A nanobody on a bacterial DNA-binding protein, one mutation at a time

The surface this binder covers is a strongly basic patch of helices, studded with arginines and edged with threonines and a few small greasy residues. It belongs to a DNA-binding protein from Micrococcales, a group of bacteria, and the sequence used here may be only one domain of it. A surface like this offers a binder plenty of positive charge to pair with, but little deep hydrophobic ground.

The target sequence: MWREAVGHELRGERTTQARTLADVARRAGVSTQYLSEIERGRKEPSSEVLEAVGSALSLTLLDLTSRVSGALARGAGDGARLLAA

The binder is a nanobody, a single antibody domain that makes contact mostly through three loops, CDR1, CDR2 and CDR3. The starting nanobody: QVQLVESGGGLVQAGGSLRLSCAASGRTFSTYDMGWFRQAPGKEREFVAAIDWSDGSTYYADSVKGRFTISRDNAKNTVYLQMNSLKPEDTAVYYCAAEDMDVTKPTSPDDGYYWGQGTQVTVSS

Folding the sequences together gives this model.
Amino acid sequence: MWREAVGHELRGERTTQARTLADVARRAGVSTQYLSEIERGRKEPSSEVLEAVGSALSLTLLDLTSRVSGALARGAGDGARLLAA
Amino acid sequence: QVQLVESGGGLVQAGGSLRLSCAASGRTFSTYDMGWFRQAPGKEREFVAAIDWSDGSTYYADSVKGRFTISRDNAKNTVYLQMNSLKPEDTAVYYCAAEDMDVTKPTSPDDGYYWGQGTQVTVSS
Repeated sequence: MWREAVGHELRGERTTQARTLADVARRAGVSTQYLSEIERGRKEPSSEVLEAVGSALSLTLLDLTSRVSGALARGAGDGARLLAA
Repeated sequence: QVQLVESGGGLVQAGGSLRLSCAASGRTFSTYDMGWFRQAPGKEREFVAAIDWSDGSTYYADSVKGRFTISRDNAKNTVYLQMNSLKPEDTAVYYCAAEDMDVTKPTSPDDGYYWGQGTQVTVSS
């Protein structure tokens, strides 16, 4: 759940910025495959790795965690749309 | 090799609608993130909309949210941008973009987004 929400927000932001997986991974100091697994929720990165990936996308850890928390609350708490999550 | 061909641009009055198409060809279209960007004269290229390859999630720039809709037809290997309630500030060259999300390929510094050649959209008042 948390891993998947984190990955979704990172992928969305990277796509909005027109950044390739390879470029962001290189700037964050991780492999392209590892970043892909993070985006798909298959790996739980350390806070250091999350901070590095977020920084490559100009997001602080606070920005990222706020977005993830909001996404989880929307999926869980929206009465008219709760059952669509 | 992916090739991206845009169509549907043109001249339209403010308040009107246009639908842009981007036809993609290549080995596997289903593993590509697709999107639209635009560039007005003298401005930097800006993000408009994107659709995710894996779950079909859509993302929009705030300036177009509620007016533009991105969609995808995998059977036709085509992504669309429906533009309603057009404004003069929407005037730009619109570029289709794609990223191959197949991580099994070797990566290099030159791997990146594939870009179409662009289609002009002009909205007159």

Residues are numbered straight along each chain, not by an antibody scheme. In the starting model, Asp52 in CDR2 formed a salt bridge with the target's Arg11, and Glu99 in CDR3 formed one with the target's Arg14 while also hydrogen-bonding to the backbone of the target's Leu21. Around these charges, the binder's Phe37, Tyr113 and Trp115 rested on the target's Ala18, Phe47 sat against its Thr16, and Tyr59 against its His8. The structures and the binding outcomes below all come from computation; nobody has measured them in a laboratory. Each design was compared with the running best, which changed only when a design was predicted to be better.

The first design carried Met101 to Tyr, in CDR3. Applied to this binder, it was predicted to be neutral for binding the target, so the running best stayed as it was. Met101 had made only slight contact with the target's Arg14 and Leu21. The new tyrosine lay against the target's Arg11, Leu21, Ser36 and Arg40 and hydrogen-bonded to its Glu39. Those extra contacts brought no predicted gain, and the model doesn't show why.

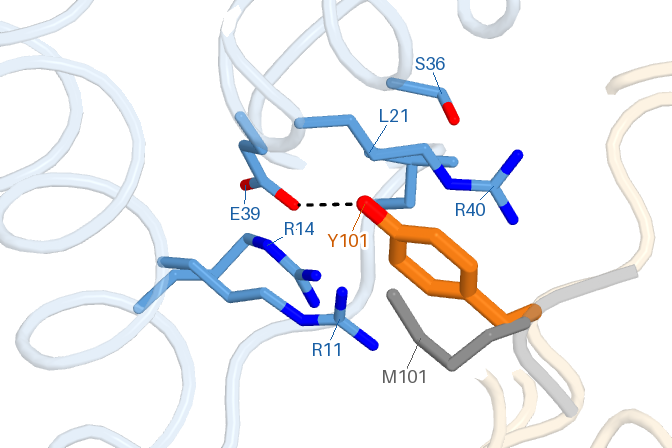
Met101 to Tyr, with the old side chain gray, the new one orange and the target's residues, among them Arg11, Leu21 and Glu39, blue. Each close-up shows one of several predicted models, with close polar atoms joined by dashes; a bond that most other predictions lack is treated as absent in the text.

The next design paired Phe29 to Ser in CDR1 with Thr58 to Gly in CDR2. Flagged as probably tighter than the running best, by prediction, it became the new running best. Neither position touched the target steadily before or after. The changes appeared elsewhere: the binder's Tyr32 now packed on the target's Glu39, and the backbones of Pro109 and Asp111 hydrogen-bonded to the target's Thr20. The effect may be indirect, and the pair can't be split from this result.

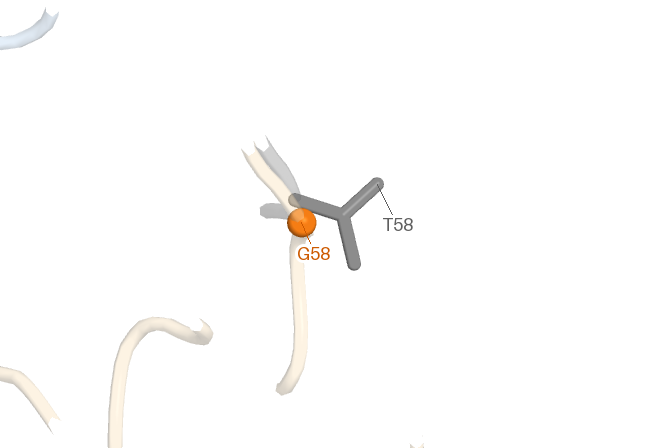
Thr58 to Gly, with the old binder laid onto the new pose and no target residue close enough to be drawn.

Next came Asp33 to Tyr in CDR1 together with Tyr59 to Ser in CDR2. The pair seemed to diminish affinity, with a large predicted loss, and was dropped. In the running best, Asp33 formed a salt bridge with the target's Arg11, and Tyr59 packed on and hydrogen-bonded to that same arginine. The modelling settled on no reliable placement for the new design. Losing a negative charge and an aromatic ring beside one arginine probably hurt, though the two mutations can't be judged separately.

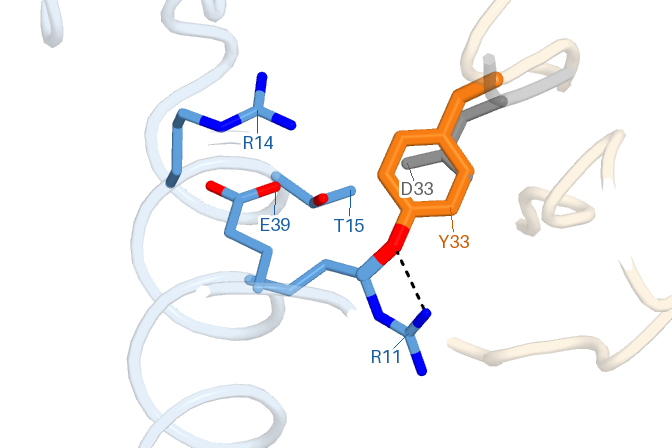
Asp33 to Tyr, near the target's Arg11, Arg14, Thr15 and Glu39.

Asp100 to Asn and Met101 to Leu, neighbors in CDR3, were tried together. Applied to this binder, they were predicted to be strongly detrimental to binding the target, and the running best was kept. Asp100 had no steady contact, while Met101 packed on the target's Leu21 and Ser36. Both mutations are modest in size, and the old contacts don't explain so large a drop. Nor was there a dependable model of the new complex to consult.

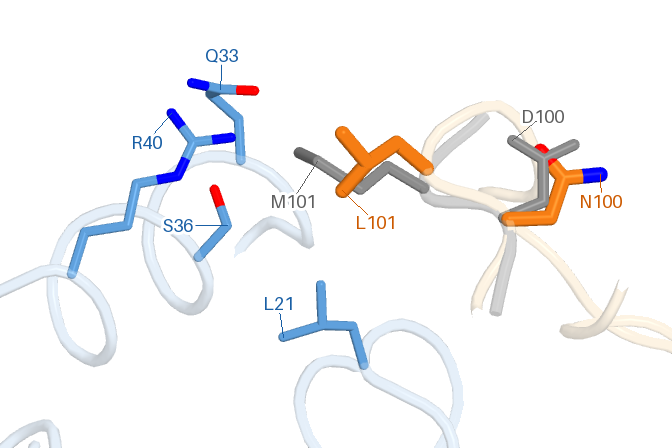
Met101 to Leu and Asp100 to Asn, near the target's Leu21, Gln33, Ser36 and Arg40.

Glu99 to Phe, in CDR3, was next. Flagged as probably looser than the running best, with a large predicted loss, it was not kept. Glu99 held a salt bridge with the target's Arg14, packed on its Thr20 and hydrogen-bonded to the backbone of its Leu21. Phenylalanine has neither the charge nor the polar side chain to replace those bonds, which probably accounts for the loss. No trustworthy pose emerged for the new design.

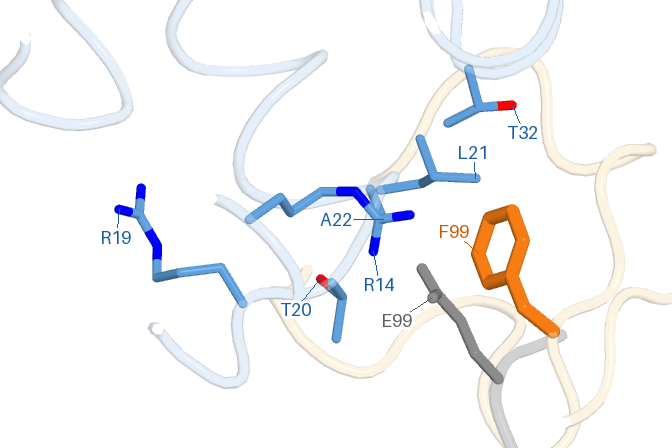
Glu99 to Phe, near the target's Arg14, Thr20, Leu21 and their neighbors.

Asp33 to Pro returned to CDR1, this time alone. It seemed to diminish affinity, again by a large predicted margin, and the running best stood. The aspartate's salt bridge with the target's Arg11 cannot be made by proline, which is uncharged and also stiffens the chain. Either property could be to blame, since the modelling gave no clear view of the altered interface.

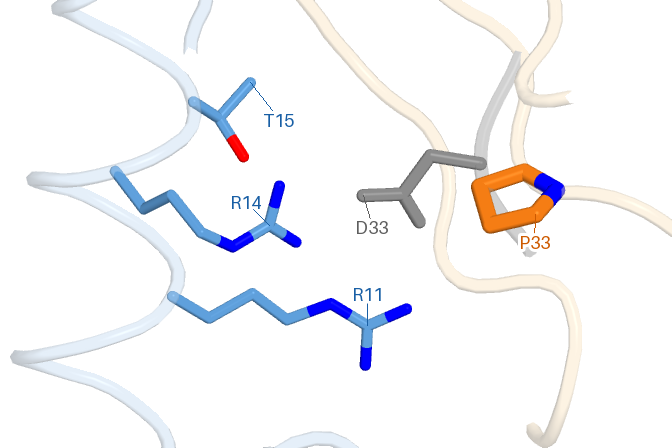
Asp33 to Pro, laid onto the earlier design's pose, near the target's Arg11, Arg14 and Thr15.

Ser108 to Asp put a new negative charge in CDR3. Applied to this binder, it was predicted to be detrimental to binding the target, and heavily so; the mutation was discarded. Ser108 had only grazed the target's Asp23. An added acid near an existing acid would be expected to repel it, which is a plausible reason, but the new arrangement was not resolved well enough to check.

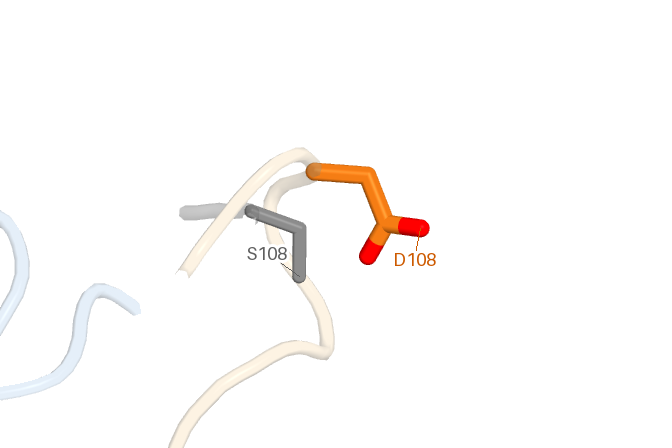
Ser108 to Asp, laid onto the earlier design's pose, with no target residue close enough to be drawn.

Tyr32 to His, in CDR1, followed. Flagged as probably far looser than the running best, according to the prediction, it was left behind. Tyr32 was one of the busiest residues in the interface: it packed on the target's Arg11, Leu21, Ser36, Glu39 and Arg40 and hydrogen-bonded to Arg11 and Glu39. Histidine is smaller and probably could not cover the same ground, though its own contacts could not be modelled with confidence.

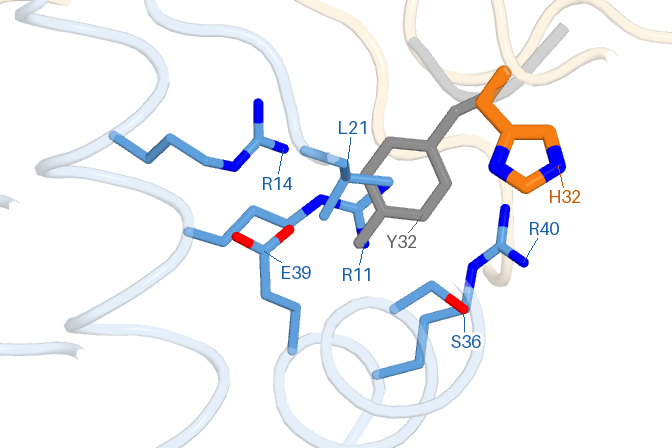
Tyr32 to His, laid onto the earlier design's pose, near target residues including Arg11, Leu21, Glu39 and Arg40.

Asp33 to Gln was the next mutation in CDR1. It seemed to enhance affinity, by a plain predicted margin, and became the new running best. The salt bridge from Asp33 to the target's Arg11 gave way to hydrogen bonds from Gln33 to both Arg11 and Thr15 of the target. The longer, polar side chain probably reaches both partners. The gain came despite two losses elsewhere: Tyr32's packing on the target's Glu39 and Pro106's on its Arg26.

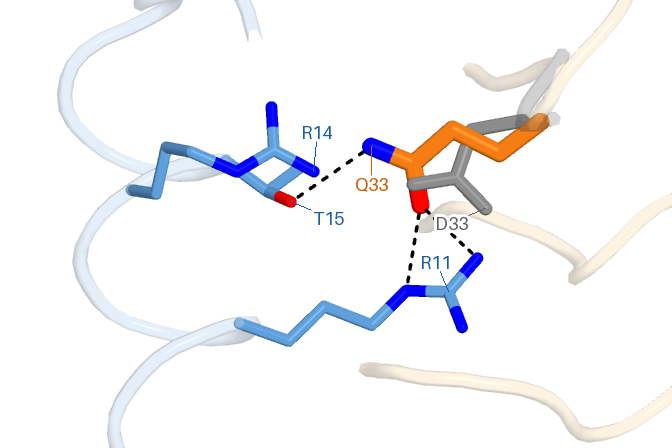
Asp33 to Gln, near the target's Arg11, Arg14 and Thr15.

With Gln33 in place, Glu99 to Phe was tested again. Applied to this binder, it was predicted to be strongly detrimental to binding the target, and the running best was unchanged. Glu99 still paired with the target's Arg14 and hydrogen-bonded to the backbone of its Leu21. The same inference holds as before: an uncharged ring cannot stand in for an acid here. Once more, the new side chain had no reliable modelled position.

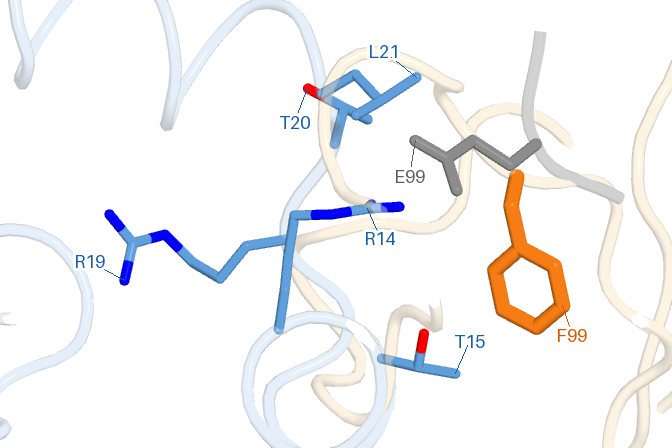
Glu99 to Phe, laid onto the Gln33 design's pose, near the target's Arg14, Thr15, Thr20 and Leu21.

Asp52 to Asn, in CDR2, removed a charge while barely changing the size. Flagged as probably much looser than the running best, by prediction, it went no further. Asp52 had formed salt bridges with the target's Arg11 and Arg40; Asn52 only brushed against them. The whole pose shifted, and the binder's Tyr32 lost its packing on Arg11. With size nearly constant, the missing charge is the likely cause.

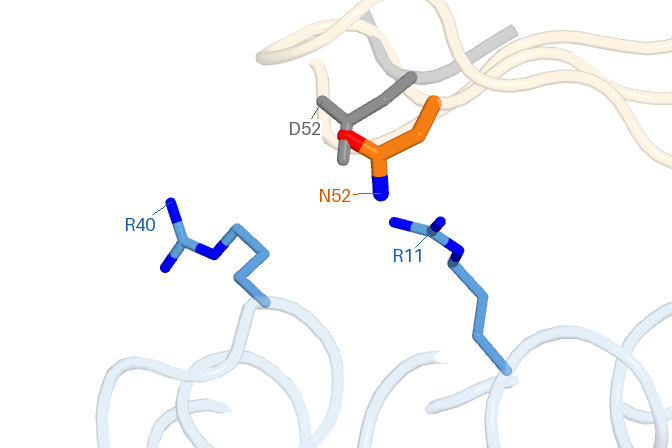
Asp52 to Asn, near the target's Arg11 and Arg40.

Pro109 to Asn, in CDR3, seemed to leave affinity intact in the prediction, and the running best kept its proline. Pro109 had shared a backbone-to-backbone hydrogen bond with the target's Thr20, and Asn109 had no steady contact. Meanwhile, the binder's Met101 gained packing on the target's Leu21, which may have offset the loss.

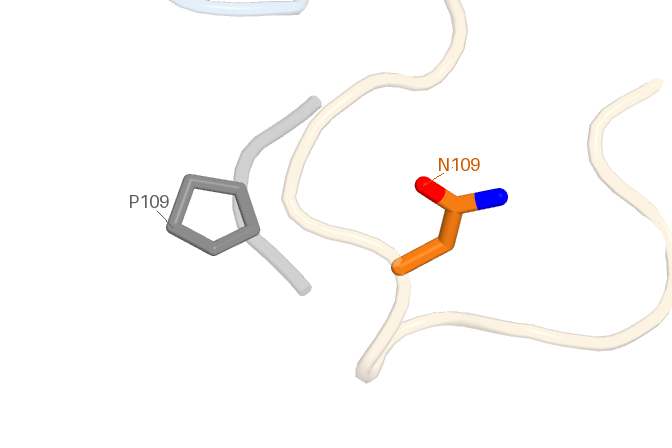
Pro109 to Asn, with the old binder laid onto the new pose and no target residue close enough to be drawn.

Tyr59 to Trp enlarged an aromatic side chain in CDR2. Applied to this binder, it was predicted to be beneficial for binding the target, a plain improvement, and it became the new running best. Tyr59 had packed on the target's His8 and Arg11 and hydrogen-bonded to Arg11. Trp59 kept only the packing on Arg11. Fewer contacts were listed, yet the prediction improved; a broader aromatic face against the arginine is one possible reason.

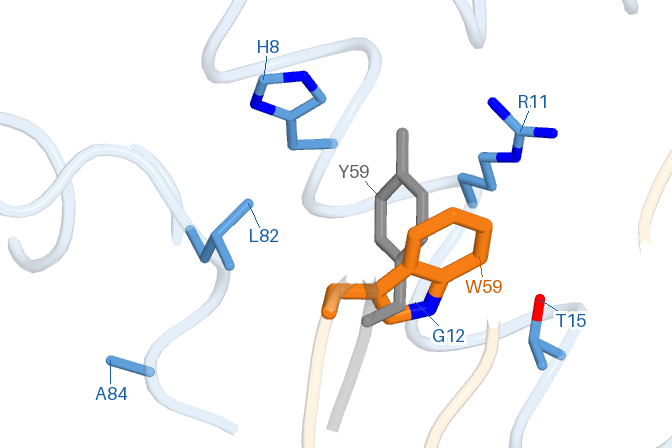
Tyr59 to Trp, near target residues including His8, Arg11, Gly12 and Thr15.

Gln33 to Asn and Glu99 to Phe were then combined. Flagged as probably far looser than the running best, on the computed evidence, the pair was rejected. It put at risk Gln33's hydrogen bonds to the target's Arg11 and Thr15, along with Glu99's salt bridge to Arg14 and its bond to the backbone of Leu21. The loss of the acid would be enough to expect trouble, but this design alone can't divide the blame, and its pose was unclear.

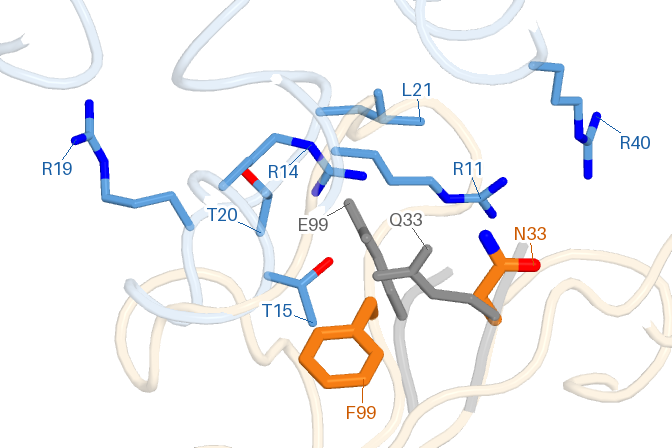
Glu99 to Phe and Gln33 to Asn, laid onto the earlier design's pose, near target residues including Arg11, Arg14, Thr15 and Leu21.

Gly58 to Thr restored the original CDR2 residue in the newer background. It seemed to leave affinity intact, as far as the prediction can tell, and Gly58 stayed. Thr58 only skimmed the target's His8. Nearby, Trp59 gained hydrogen bonds to His8 and packing on the target's Gly12, while Met101 lost its packing on the target's Gln33. Those shifts may simply have balanced out.

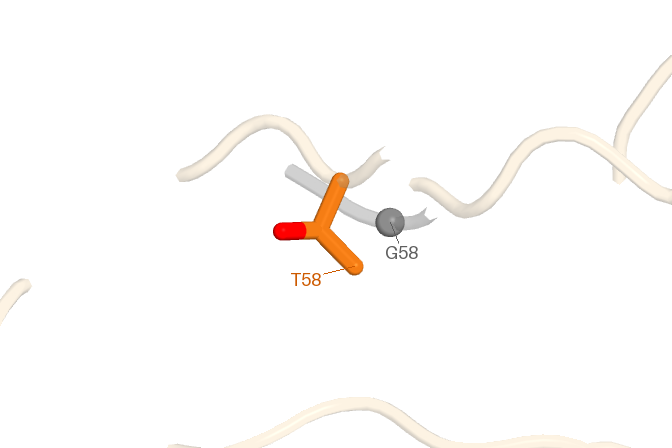
Gly58 to Thr, with no target residue close enough to be drawn.

Asp102 to Glu, in CDR3, lengthened an acidic side chain by one carbon. Applied to this binder, it was predicted to be neutral for binding the target, so the running best remained. Neither residue made steady contact with the target, and the charge was the same, so a flat result is unsurprising.

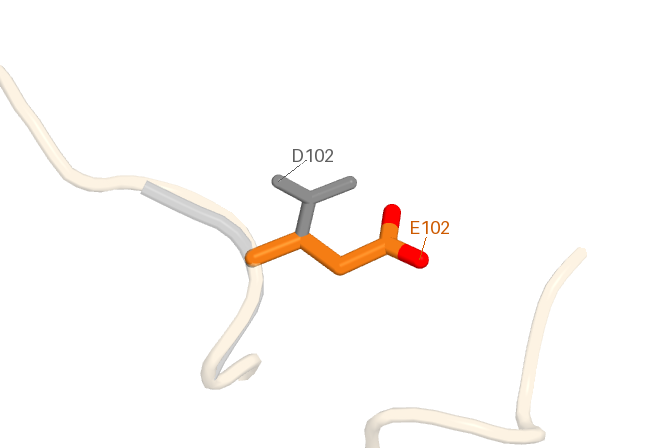
Asp102 to Glu, with no target residue close enough to be drawn.

Gln33 to Asn was then tried by itself. Flagged as probably looser than the running best, with a large predicted loss, it was not adopted. Gln33's hydrogen bonds to the target's Arg11 and Thr15 were replaced by faint contact with Arg11, Arg14 and Thr15. Asparagine has the same amide on a shorter side chain, so reach is the likely problem. The binder's Ser54 gained a hydrogen bond to the target's Arg40, but Met101 and Trp115 lost packing on its Gln33 and Ala18.

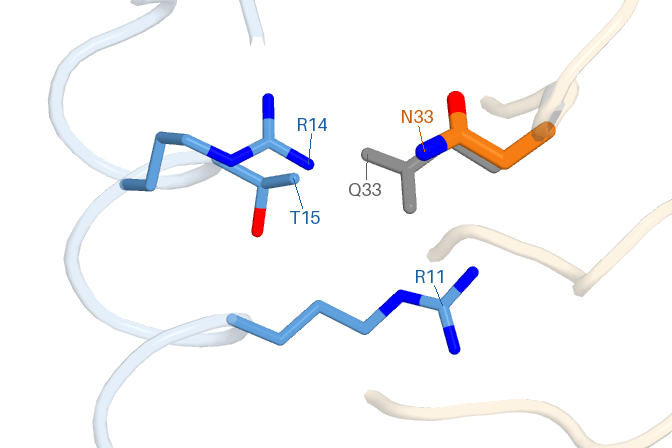
Gln33 to Asn, near the target's Arg11, Arg14 and Thr15.

Glu99 to Phe was tested once more, now alone alongside Trp59. It seemed to diminish affinity, with another large predicted loss, and Glu99 stayed. At stake were the same salt bridge to the target's Arg14, packing on Thr20 and bond to the backbone of Leu21. The likely reason is also the same, loss of the acid, although the replacement could not be placed with confidence.

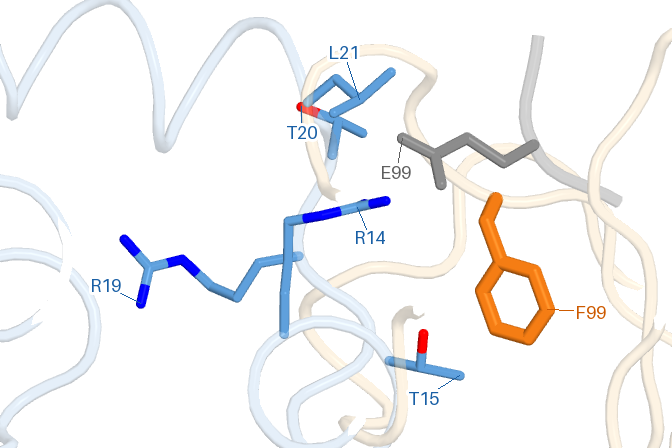
Glu99 to Phe, laid onto the Trp59 design's pose, near the target's Arg14, Thr15, Thr20 and Leu21.

The overall best is therefore the design with Ser29, Gln33, Gly58 and Trp59, predicted to be far better than the starting nanobody, with moderate confidence in its modelled interface. Its sequence: QVQLVESGGGLVQAGGSLRLSCAASGRTSSTYQMGWFRQAPGKEREFVAAIDWSDGSGWYADSVKGRFTISRDNAKNTVYLQMNSLKPEDTAVYYCAAEDMDVTKPTSPDDGYYWGQGTQVTVSS

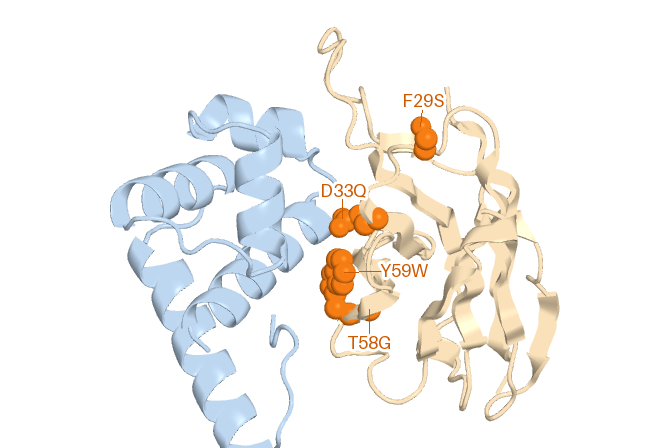
The whole final complex, with the target pale blue, the binder pale orange and the side chains that differ from the start shown as orange spheres.

What does this target want from a binder? The predictions favor acids facing its arginines. Position 99 should stay glutamate, for the target's Arg14 and the backbone of Leu21; phenylalanine there was predicted to fail in every background tried. Position 52 should stay aspartate, for Arg11 and Arg40, since even asparagine was a poor substitute. More acid is not always better, though, as Ser108 to Asp shows near the target's Asp23.

Position 33 favors a polar side chain that can engage Arg11. Glutamine, which also reaches Thr15, was predicted to be best, ahead of aspartate, while asparagine and proline each fell far behind; tyrosine failed too, but only alongside a second mutation. Position 32 favors tyrosine over histidine, and position 59 a large aromatic, with tryptophan ahead of tyrosine.

Elsewhere there seems to be more freedom. Met101 to Tyr, Pro109 to Asn and Asp102 to Glu were each predicted to change little, though Asp100 to Asn with Met101 to Leu is a pair to avoid. Position 58 accepted glycine or threonine in the later background, so the early gain from Phe29 to Ser with Thr58 to Gly still can't be pinned on either one.